Scientist: The target is a hydrogenase maturation protease from Campylobacterales, with this sequence: MRVLVLGIGNVMFGDEGVGVHFVKMMDRNYKFSPKNGDKFDSSNLSGKFRSSNLDVANSNLSSDLARSDGSKFNADGANLELKFIDGGTLAMALTPVIAWADALIVADCISAEGGETGDVYFFGYEQMPPAVSWNGSAHEVEMLETLRLMELAGDLPRTKILGIVPKRIEPMSFELSAQAQEGANLMEKTLLNELSQLGFNYEKIANFSVSDIALEFSKKGAI

The starting minibinder is: MKADFGFLSEEELSEYVDRQNLEEMEYTYAYFKRLLELPGLSPFYREILERIVDKYEERLAEVRQ

The two are predicted to dock like this:
């Protein structure tokens, strides 16, 4: 079973970037391994796993996607794979990346009627709560249309949304609100629980915050 | 405000395509070509997919020379 955790958002617009920063934070802080696979491979190659696996160019995308028409042979526990990807605002250009997965978890901002800043929601794509909207900005609307296109094509994986209510979206800002930072802690617990249910063990190997990750983007993101 | 959908960032798309090796480009290009053949594809989806395919055709022409 192939699992993709996809961060969506614009890192230059304050809290709008939290999904991207969250996914990068999770990839850096944790080493994941299959629950049933640990007994075969005793070598813990934590130093071999790139902390920047979130770069789409570094995802080894073509070798994984070469099996897009293949049967979902060995989907249960025997061949667990996990990728964390920084999707930015690429939208429909991400369809081959998304099609690689059997299970997709999208980390992004949402709107929620009666929700407060930093509130976290976790729901199936087809079972969006009535009070929740995932269309507050152009890139969320574009992501929704991407998933609908993949549904039409028959390529859509089982999709869940890990959403957070932003404080505000500030142009030309890499800074995250305190509420987004607090919400990211709940997002972390939620994602770890989901990945554990999907058959992964995890080990915490670092303690970066989403704000630590956002600061790194501010140093690189002079564009 | 929410309806300002449809602008794939040309800069992000170009950077994404430029990072791919030839095998990745050929696979991704074939995937998008297949999507263009879907029955019932709206003009909106067709326009975006054609822009993506055009970018890959440009890049593949450069790399193959």
């Amino acid at each position: 079973m192939r699992v993709l955790v996809l961060g969506i958002g614009n890192v230059m617009f304050g809290d709008e970037g939290v999904g991207v920063h969250f996914v990068k934070m999770m990839d850096r802080n944790y080493k994941f391994s299959p629950k049933n696979g640990d007994k075969f491979d005793s070598s813990n190659l934590s130093g071999k796993f790139r902390s920047s696996n979130l770069d789409v160019a570094n995802s080894n995308l073509s070798s994984d996607l070469a099996r897009s028409d293949g049967s979902k042979f060995n989907a249960d526990g025997a061949n667990l794979e996990l990728k964390f990807i920084d999707g930015g605002t690429l939208a429909m250009a991400l369809t081959p990346v998304i099609a690689w997965a059997d299970a997709l978890i999208v980390a992004d901002c949402i709107s929620a009627e009666g929700g407060e800043t930093g509130d976290v929601y976790f729901f199936g794509y087809e079972q969006m709560p009535p009070a929740v909207s995932w269309n507050g900005s152009a890139h969320e609307v574009e992501m929704l249309e991407t998933l609908r296109l993949m549904e039409l094509a028959g390529d859509l994986p089982r999709t869940k949304i890990l959403g957070i209510v932003p404080k505000r979206i500030e142009p030309m800002s890499f800074e995250l609100s305190a509420q987004a930072q607090e919400g990211a802690n709940l997002m972390e617990k939620t994602l770890l629980n989901e990945l554990s249910q999907l058959g992964f063990n995890y080990e915490k190997i670092a303690n970066f915050s989403v704000s630590d990750i956002a600061l790194e983007f501010s140093k690189k993101g002079a564009i | 405000m929410k309806a300002d959908f449809g602008f794939l960032s040309e800069e992000e798309l170009s950077e994404y395509v430029d990072r791919q090796n030839l095998e990745e480009m050929e696979y991704t290009y074939a995937y998008f070509k297949r999507l263009l053949e879907l029955p019932g594809l709206s003009p909106f989806y067709r326009e975006i997919l054609e822009r993506i395919v055009d970018k890959y055709e440009e890049r593949l022409a450069e790399v193959r020379q």

Colleague: Every structure and outcome here is computed rather than measured.

Scientist: With D4Y/Y31T, is binding tightened or loosened?

Colleague: Loosened, the prediction says, and no reliable bound arrangement emerges. Binder D4 has no lasting contact, but Y31, on helix 2, lies against target T95, P96 and A99 and hydrogen-bonds to D155. Threonine is probably too short to do both, though either swap could be responsible.

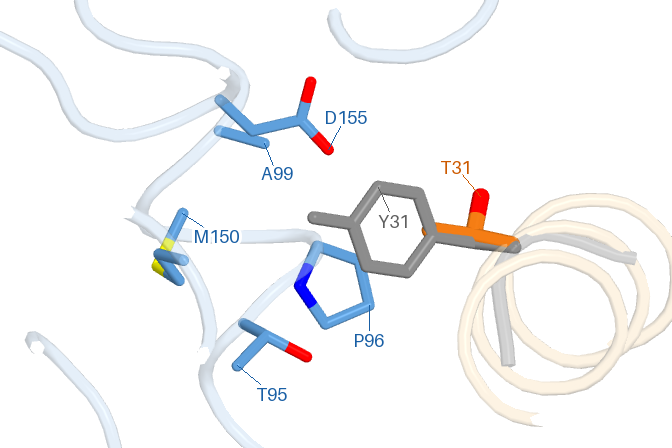
Y31T is overlaid on the earlier pose near target T95, P96, A99 and D155, with the old side chain gray, the new one orange and target residues blue. Throughout, dashed lines are the polar contacts of just the one model drawn; the text follows the consensus of the predictions, so the two can differ.

Scientist: Does E12N/L35V make the association less stable?

Colleague: Yes, predicted stability falls, and the binder's placement is uncertain. Its E12, on helix 1, hydrogen-bonds to target T89, while L35 grazes target T95, L149 and A153. Both replacements are shorter and may not reach.

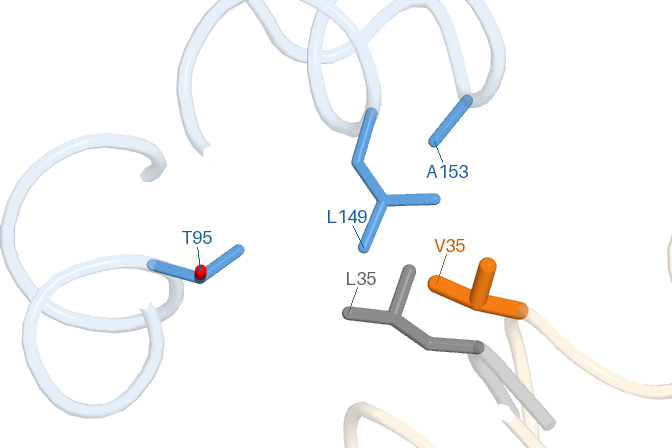
L35V is shown with target T95, L149 and A153.

Scientist: Does F5Y/Y16M/F32V/F44I hurt binding?

Colleague: Yes, it's predicted to, leaving no dependable pose. Binder F5 only skims target A138, but the other swaps remove rings that cover the target: Y16 on L90, F32 on M92, A93 and P96, and F44 on E145. Losing those broad surfaces is a plausible cause.

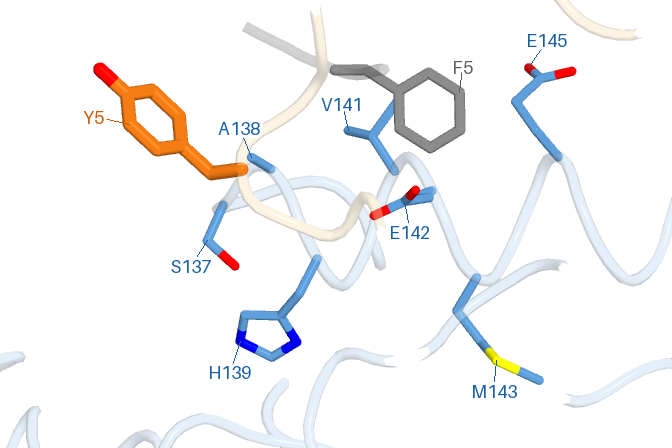
F5Y is overlaid on the earlier pose near target A138, H139 and E142.

Scientist: Does R19Q/Y45H tighten or loosen binding?

Colleague: It tightens predicted binding greatly, giving a new best design so far. Binder position 19 has no lasting contact either way. On helix 3, H45 keeps tyrosine's contacts with target M92 and L149 and its hydrogen bonds to E145, backbone included, and adds R148. The pose shifts, and binder Y16 reaches target L94. The smaller polar ring may sit better, though R19Q could contribute.

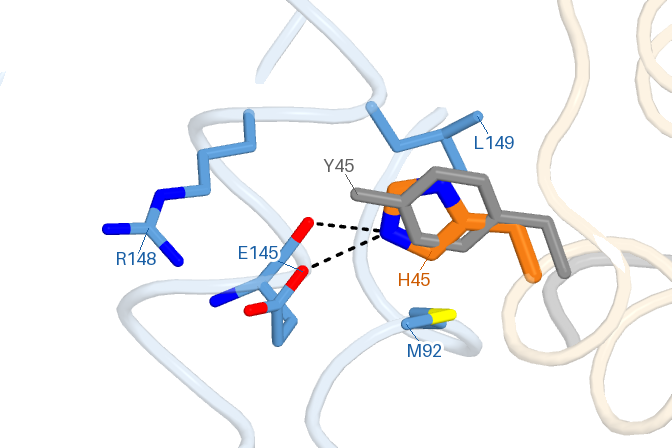
Y45H is shown with target M92, E145, R148 and L149.

Scientist: Building on that, is the association less stable with L38F/L41Q?

Colleague: Yes, much less in the model. In the binder's loop, F38 touches target L152 and A153 as leucine does, while Q41 loses a faint contact with target L149. Binder Y16, F32 and H45 also let go of target L94, T95 and R148, respectively. Extra bulk or polarity beside this nonpolar patch may unsettle the fit.

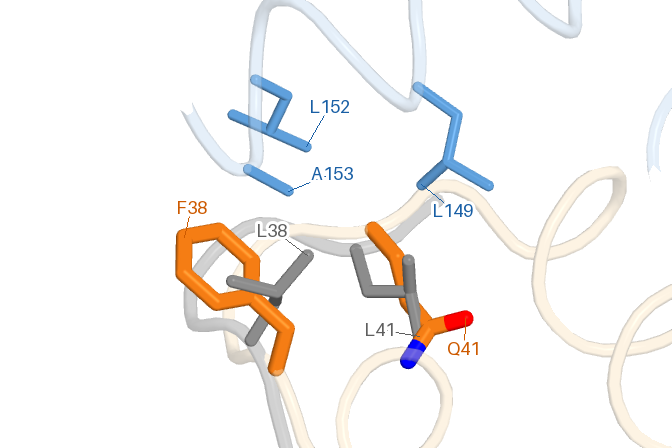
L38F and L41Q are shown with target L149, L152 and A153.

Scientist: Is F5R/Q20I/P39M/L41Y harmful to binding?

Colleague: Yes, severely, by prediction, and no convincing complex forms. These binder loop residues make little contact beforehand: F5 has nothing lasting, Q20 brushes target L54, and P39 and L41 brush target L152, with L41 also near L149. Such faint contacts don't explain the loss.

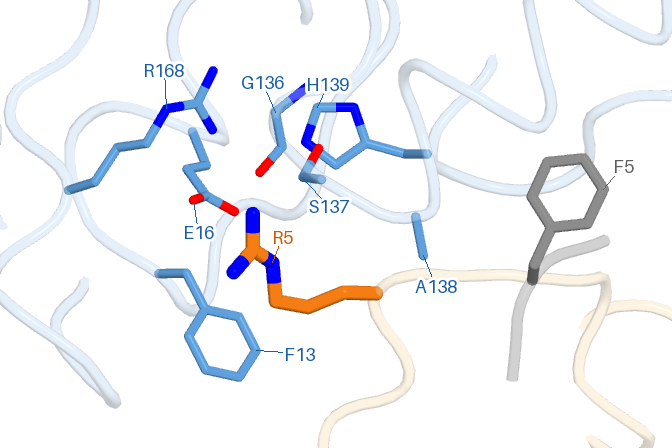
F5R is overlaid on the earlier pose near target F13, E16, A138 and H139.

Scientist: With L13F/L38I, is binding tighter or looser?

Colleague: Seemingly neither in the prediction, so we drop both swaps. Binder F13 presses on target A93, which leucine only grazes, and I38 keeps target L152 and A153. But the pose shifts, separating binder L8, Y16 and I52 from target L90, L94 and A93, respectively. Gain and losses may cancel.

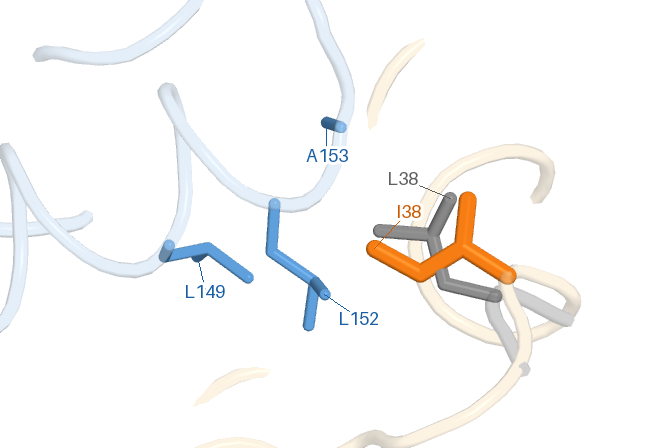
L38I is shown with target L149, L152 and A153.

Scientist: Does S9P/T28S/F44Y/I48V destabilize the association?

Colleague: No, it's predicted to become more stable, and this is now the best design so far. Binder Y44 keeps target E145 and adds M92, which the smaller V48 still touches. P9 newly brushes target T89, and S28, like threonine, skims target P96. Binder Y31 gains packing against target D155, while F32 loses target T95. Tyrosine's ring and hydroxyl may suit the mixed nonpolar and acidic surface at 44, but no swap is isolated.

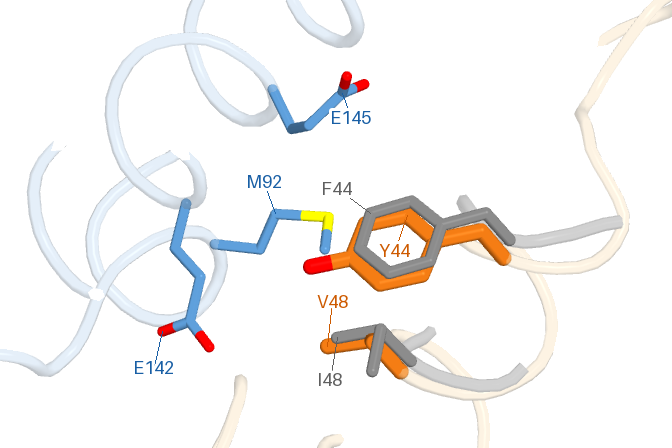
F44Y and I48V are shown with target M92, E142 and E145.

Scientist: Does adding S28D/F32Y hurt binding?

Colleague: No, it's expected to help, so this becomes the best design so far. Binder Y32 retains target A93 and P96 and adds a hydrogen bond to the A93 backbone, which phenylalanine's side chain cannot make. D28 rests more fully on target P96. Binder L35 settles against target T95, while Y31 loses its packing on target D155 but keeps the hydrogen bond. Either swap could supply the gain.

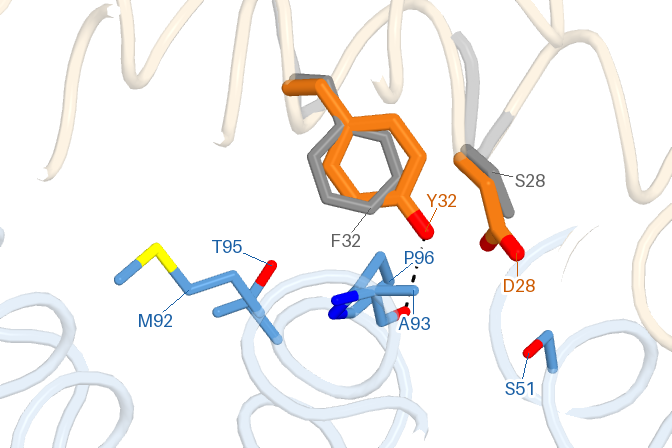
F32Y and S28D are shown near target A93, T95 and P96, with the old binder overlaid on the new pose.

Scientist: Does E24A/Y31R/L35V/L38Y tighten or loosen the binding?

Colleague: It loosens predicted binding sharply, with no trustworthy pose. Binder E24 has no lasting contact, but Y31, L35 and L38 cover target residues including T95, P96, L149 and L152. Arginine could pair with target D155, yet lacks tyrosine's ring. Disturbing that largely nonpolar cover probably matters.

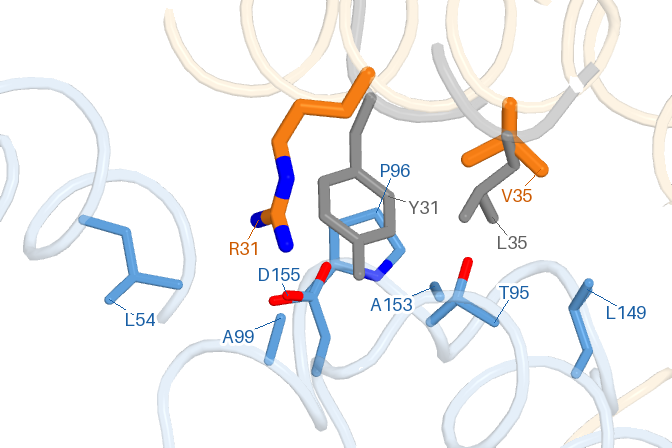
Y31R and L35V are overlaid on the earlier pose near target T95, P96, L149 and D155.

Scientist: Does E24N/Y31T/Y32W/Y44K make the complex less stable?

Colleague: Yes, far less by prediction, and the binder finds no clear position. In the best design so far, Y31, Y32 and Y44 all pack and hydrogen-bond, with bonds to target D155, the A93 backbone and E142, respectively. Replacing them together likely removes too much.

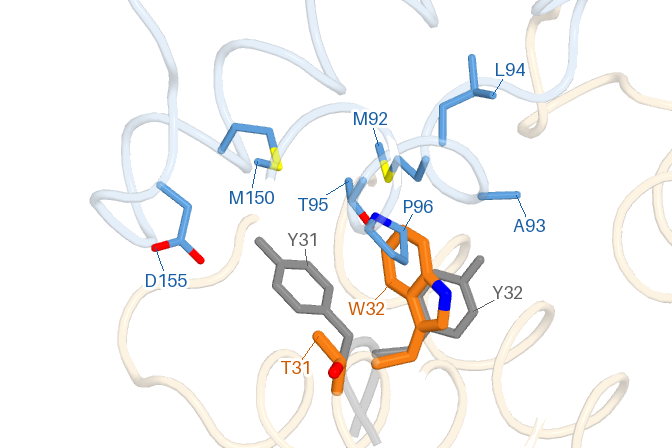
Y32W and Y31T are overlaid on the earlier pose near target A93, P96 and D155.

Scientist: Does K55R/L60I hurt binding?

Colleague: Yes, modelled binding suffers, although neither helix 3 position holds a target contact before or after. Binder E12 loses packing and a backbone hydrogen bond at target T89, and Y27 leaves target P96. New contacts, including binder Y16 with target A93, apparently don't compensate. The effect seems indirect, its cause unclear.

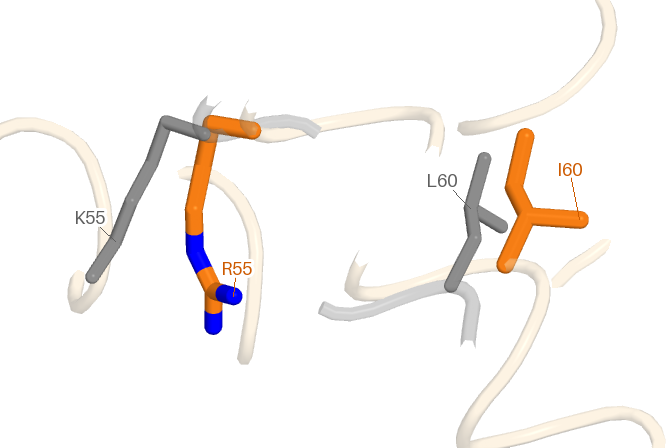
K55R and L60I are shown, with no target residue close enough to draw.

Scientist: With Y32H/L38I/Y44F/H45W, is binding tightened or loosened?

Colleague: Loosened, going by the model. Binder F44 lacks the hydroxyl that bonds to target E142. W45 adds target L152 but loses the hydrogen bond to the E145 backbone. H32 trades the target's A93 backbone for bonds to its M92 backbone and T95, while I38 keeps leucine's contacts. Even with a salt bridge gained between binder R34 and target D155, the original hydrogen bonds may be worth more.

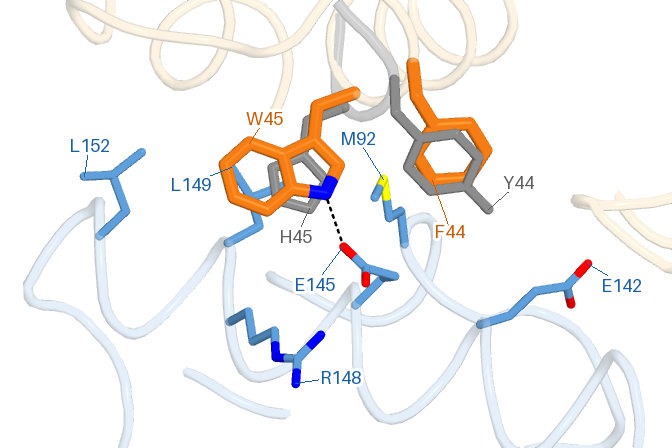
H45W and Y44F are shown with target M92, E142, E145 and L152.

Scientist: Is the association less stable with D4S/L8I?

Colleague: No, computed stability is about the same, and neither swap is kept. Binder position 4 still has no lasting contact, and I8 lies on target L90 as leucine does. Either nonpolar shape appears to serve.

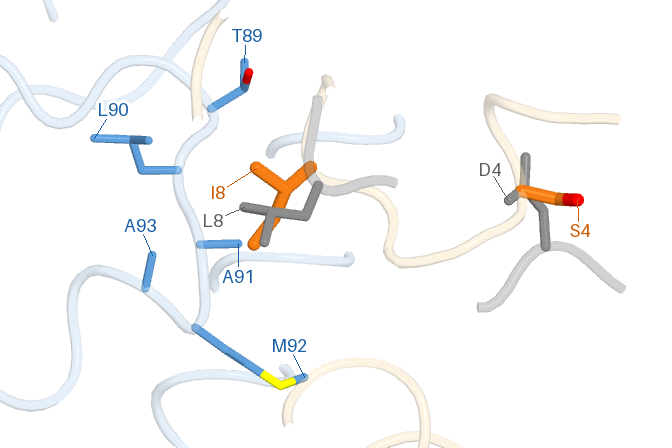
L8I and D4S are shown near target T89, L90 and A93.

Scientist: Does E12L/L13S/E24I/L35F harm binding?

Colleague: Yes, heavily in the prediction, with no credible pose. Leucine's side chain cannot replace binder E12's hydrogen bonds to target T89, and phenylalanine may crowd the spot where L35 meets target T95 and L149. Binder L13 and E24 make little or no contact, but I can't rule them out.

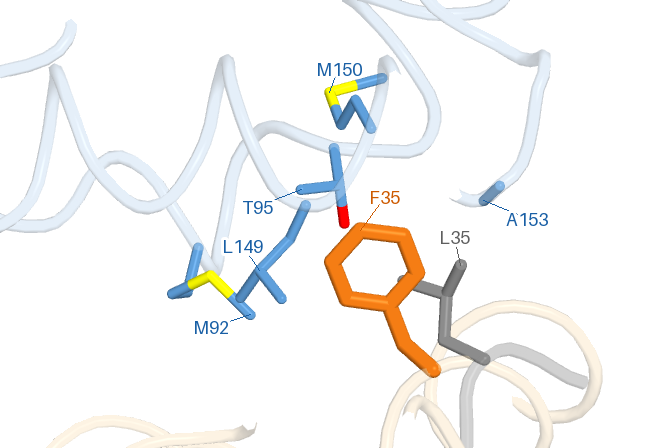
L35F is shown with target T95, L149 and A153.

Scientist: Does E11A/P39K tighten or loosen binding?

Colleague: Apparently neither, as modelled, so the best design so far stands. The pose shifts, but binder position 11 stays without lasting contact, and K39 just grazes target L152, as proline does.

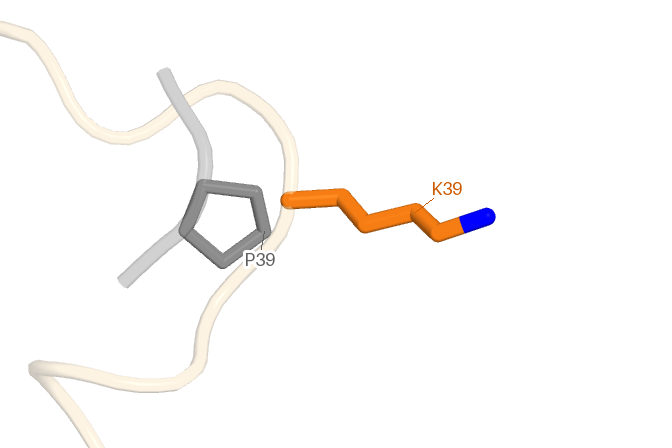
P39K is shown, with no target residue close enough to draw.

Scientist: Which design is best overall?

Colleague: The mutant carrying S9P/R19Q/T28D/F32Y/F44Y/Y45H/I48V, predicted to bind far better than the start, with a confidently modelled interface: MKADFGFLPEEELSEYVDQQNLEEMEYDYAYYKRLLELPGLSPYHREVLERIVDKYEERLAEVRQ

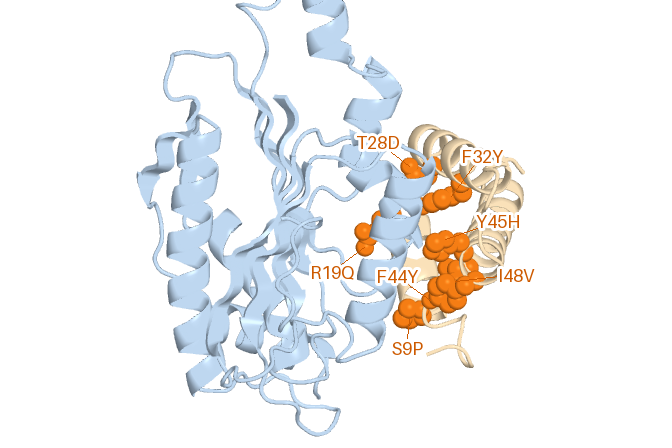
The final complex shows the target in pale blue, the binder in pale orange and side chains differing from the start as orange spheres.

Scientist: What does this target want from a binder?

Colleague: The predictions favor nonpolar cover with well-placed hydrogen bonds. On binder helix 2, that means tyrosines at 31 and 32, lying on target P96 and bonding to D155 and the A93 backbone. On helix 3, it means tyrosine at 44 and histidine at 45, covering target M92 and bonding to E142 and E145.

Aliphatic side chains at binder 35, 38, 48, 49 and 52 cover the target's patch around M92, A93, L149 and L152. Binder E12 bonds to target T89, while Y16 and leucine or isoleucine at 8 cover target L90.

The predictions argue against replacing binder Y31, E12, L35 or L41, putting rings at 38, or giving up the hydrogen bonds at 44 and 45. Every mutant combines swaps, though, so each preference for a single position is an inference.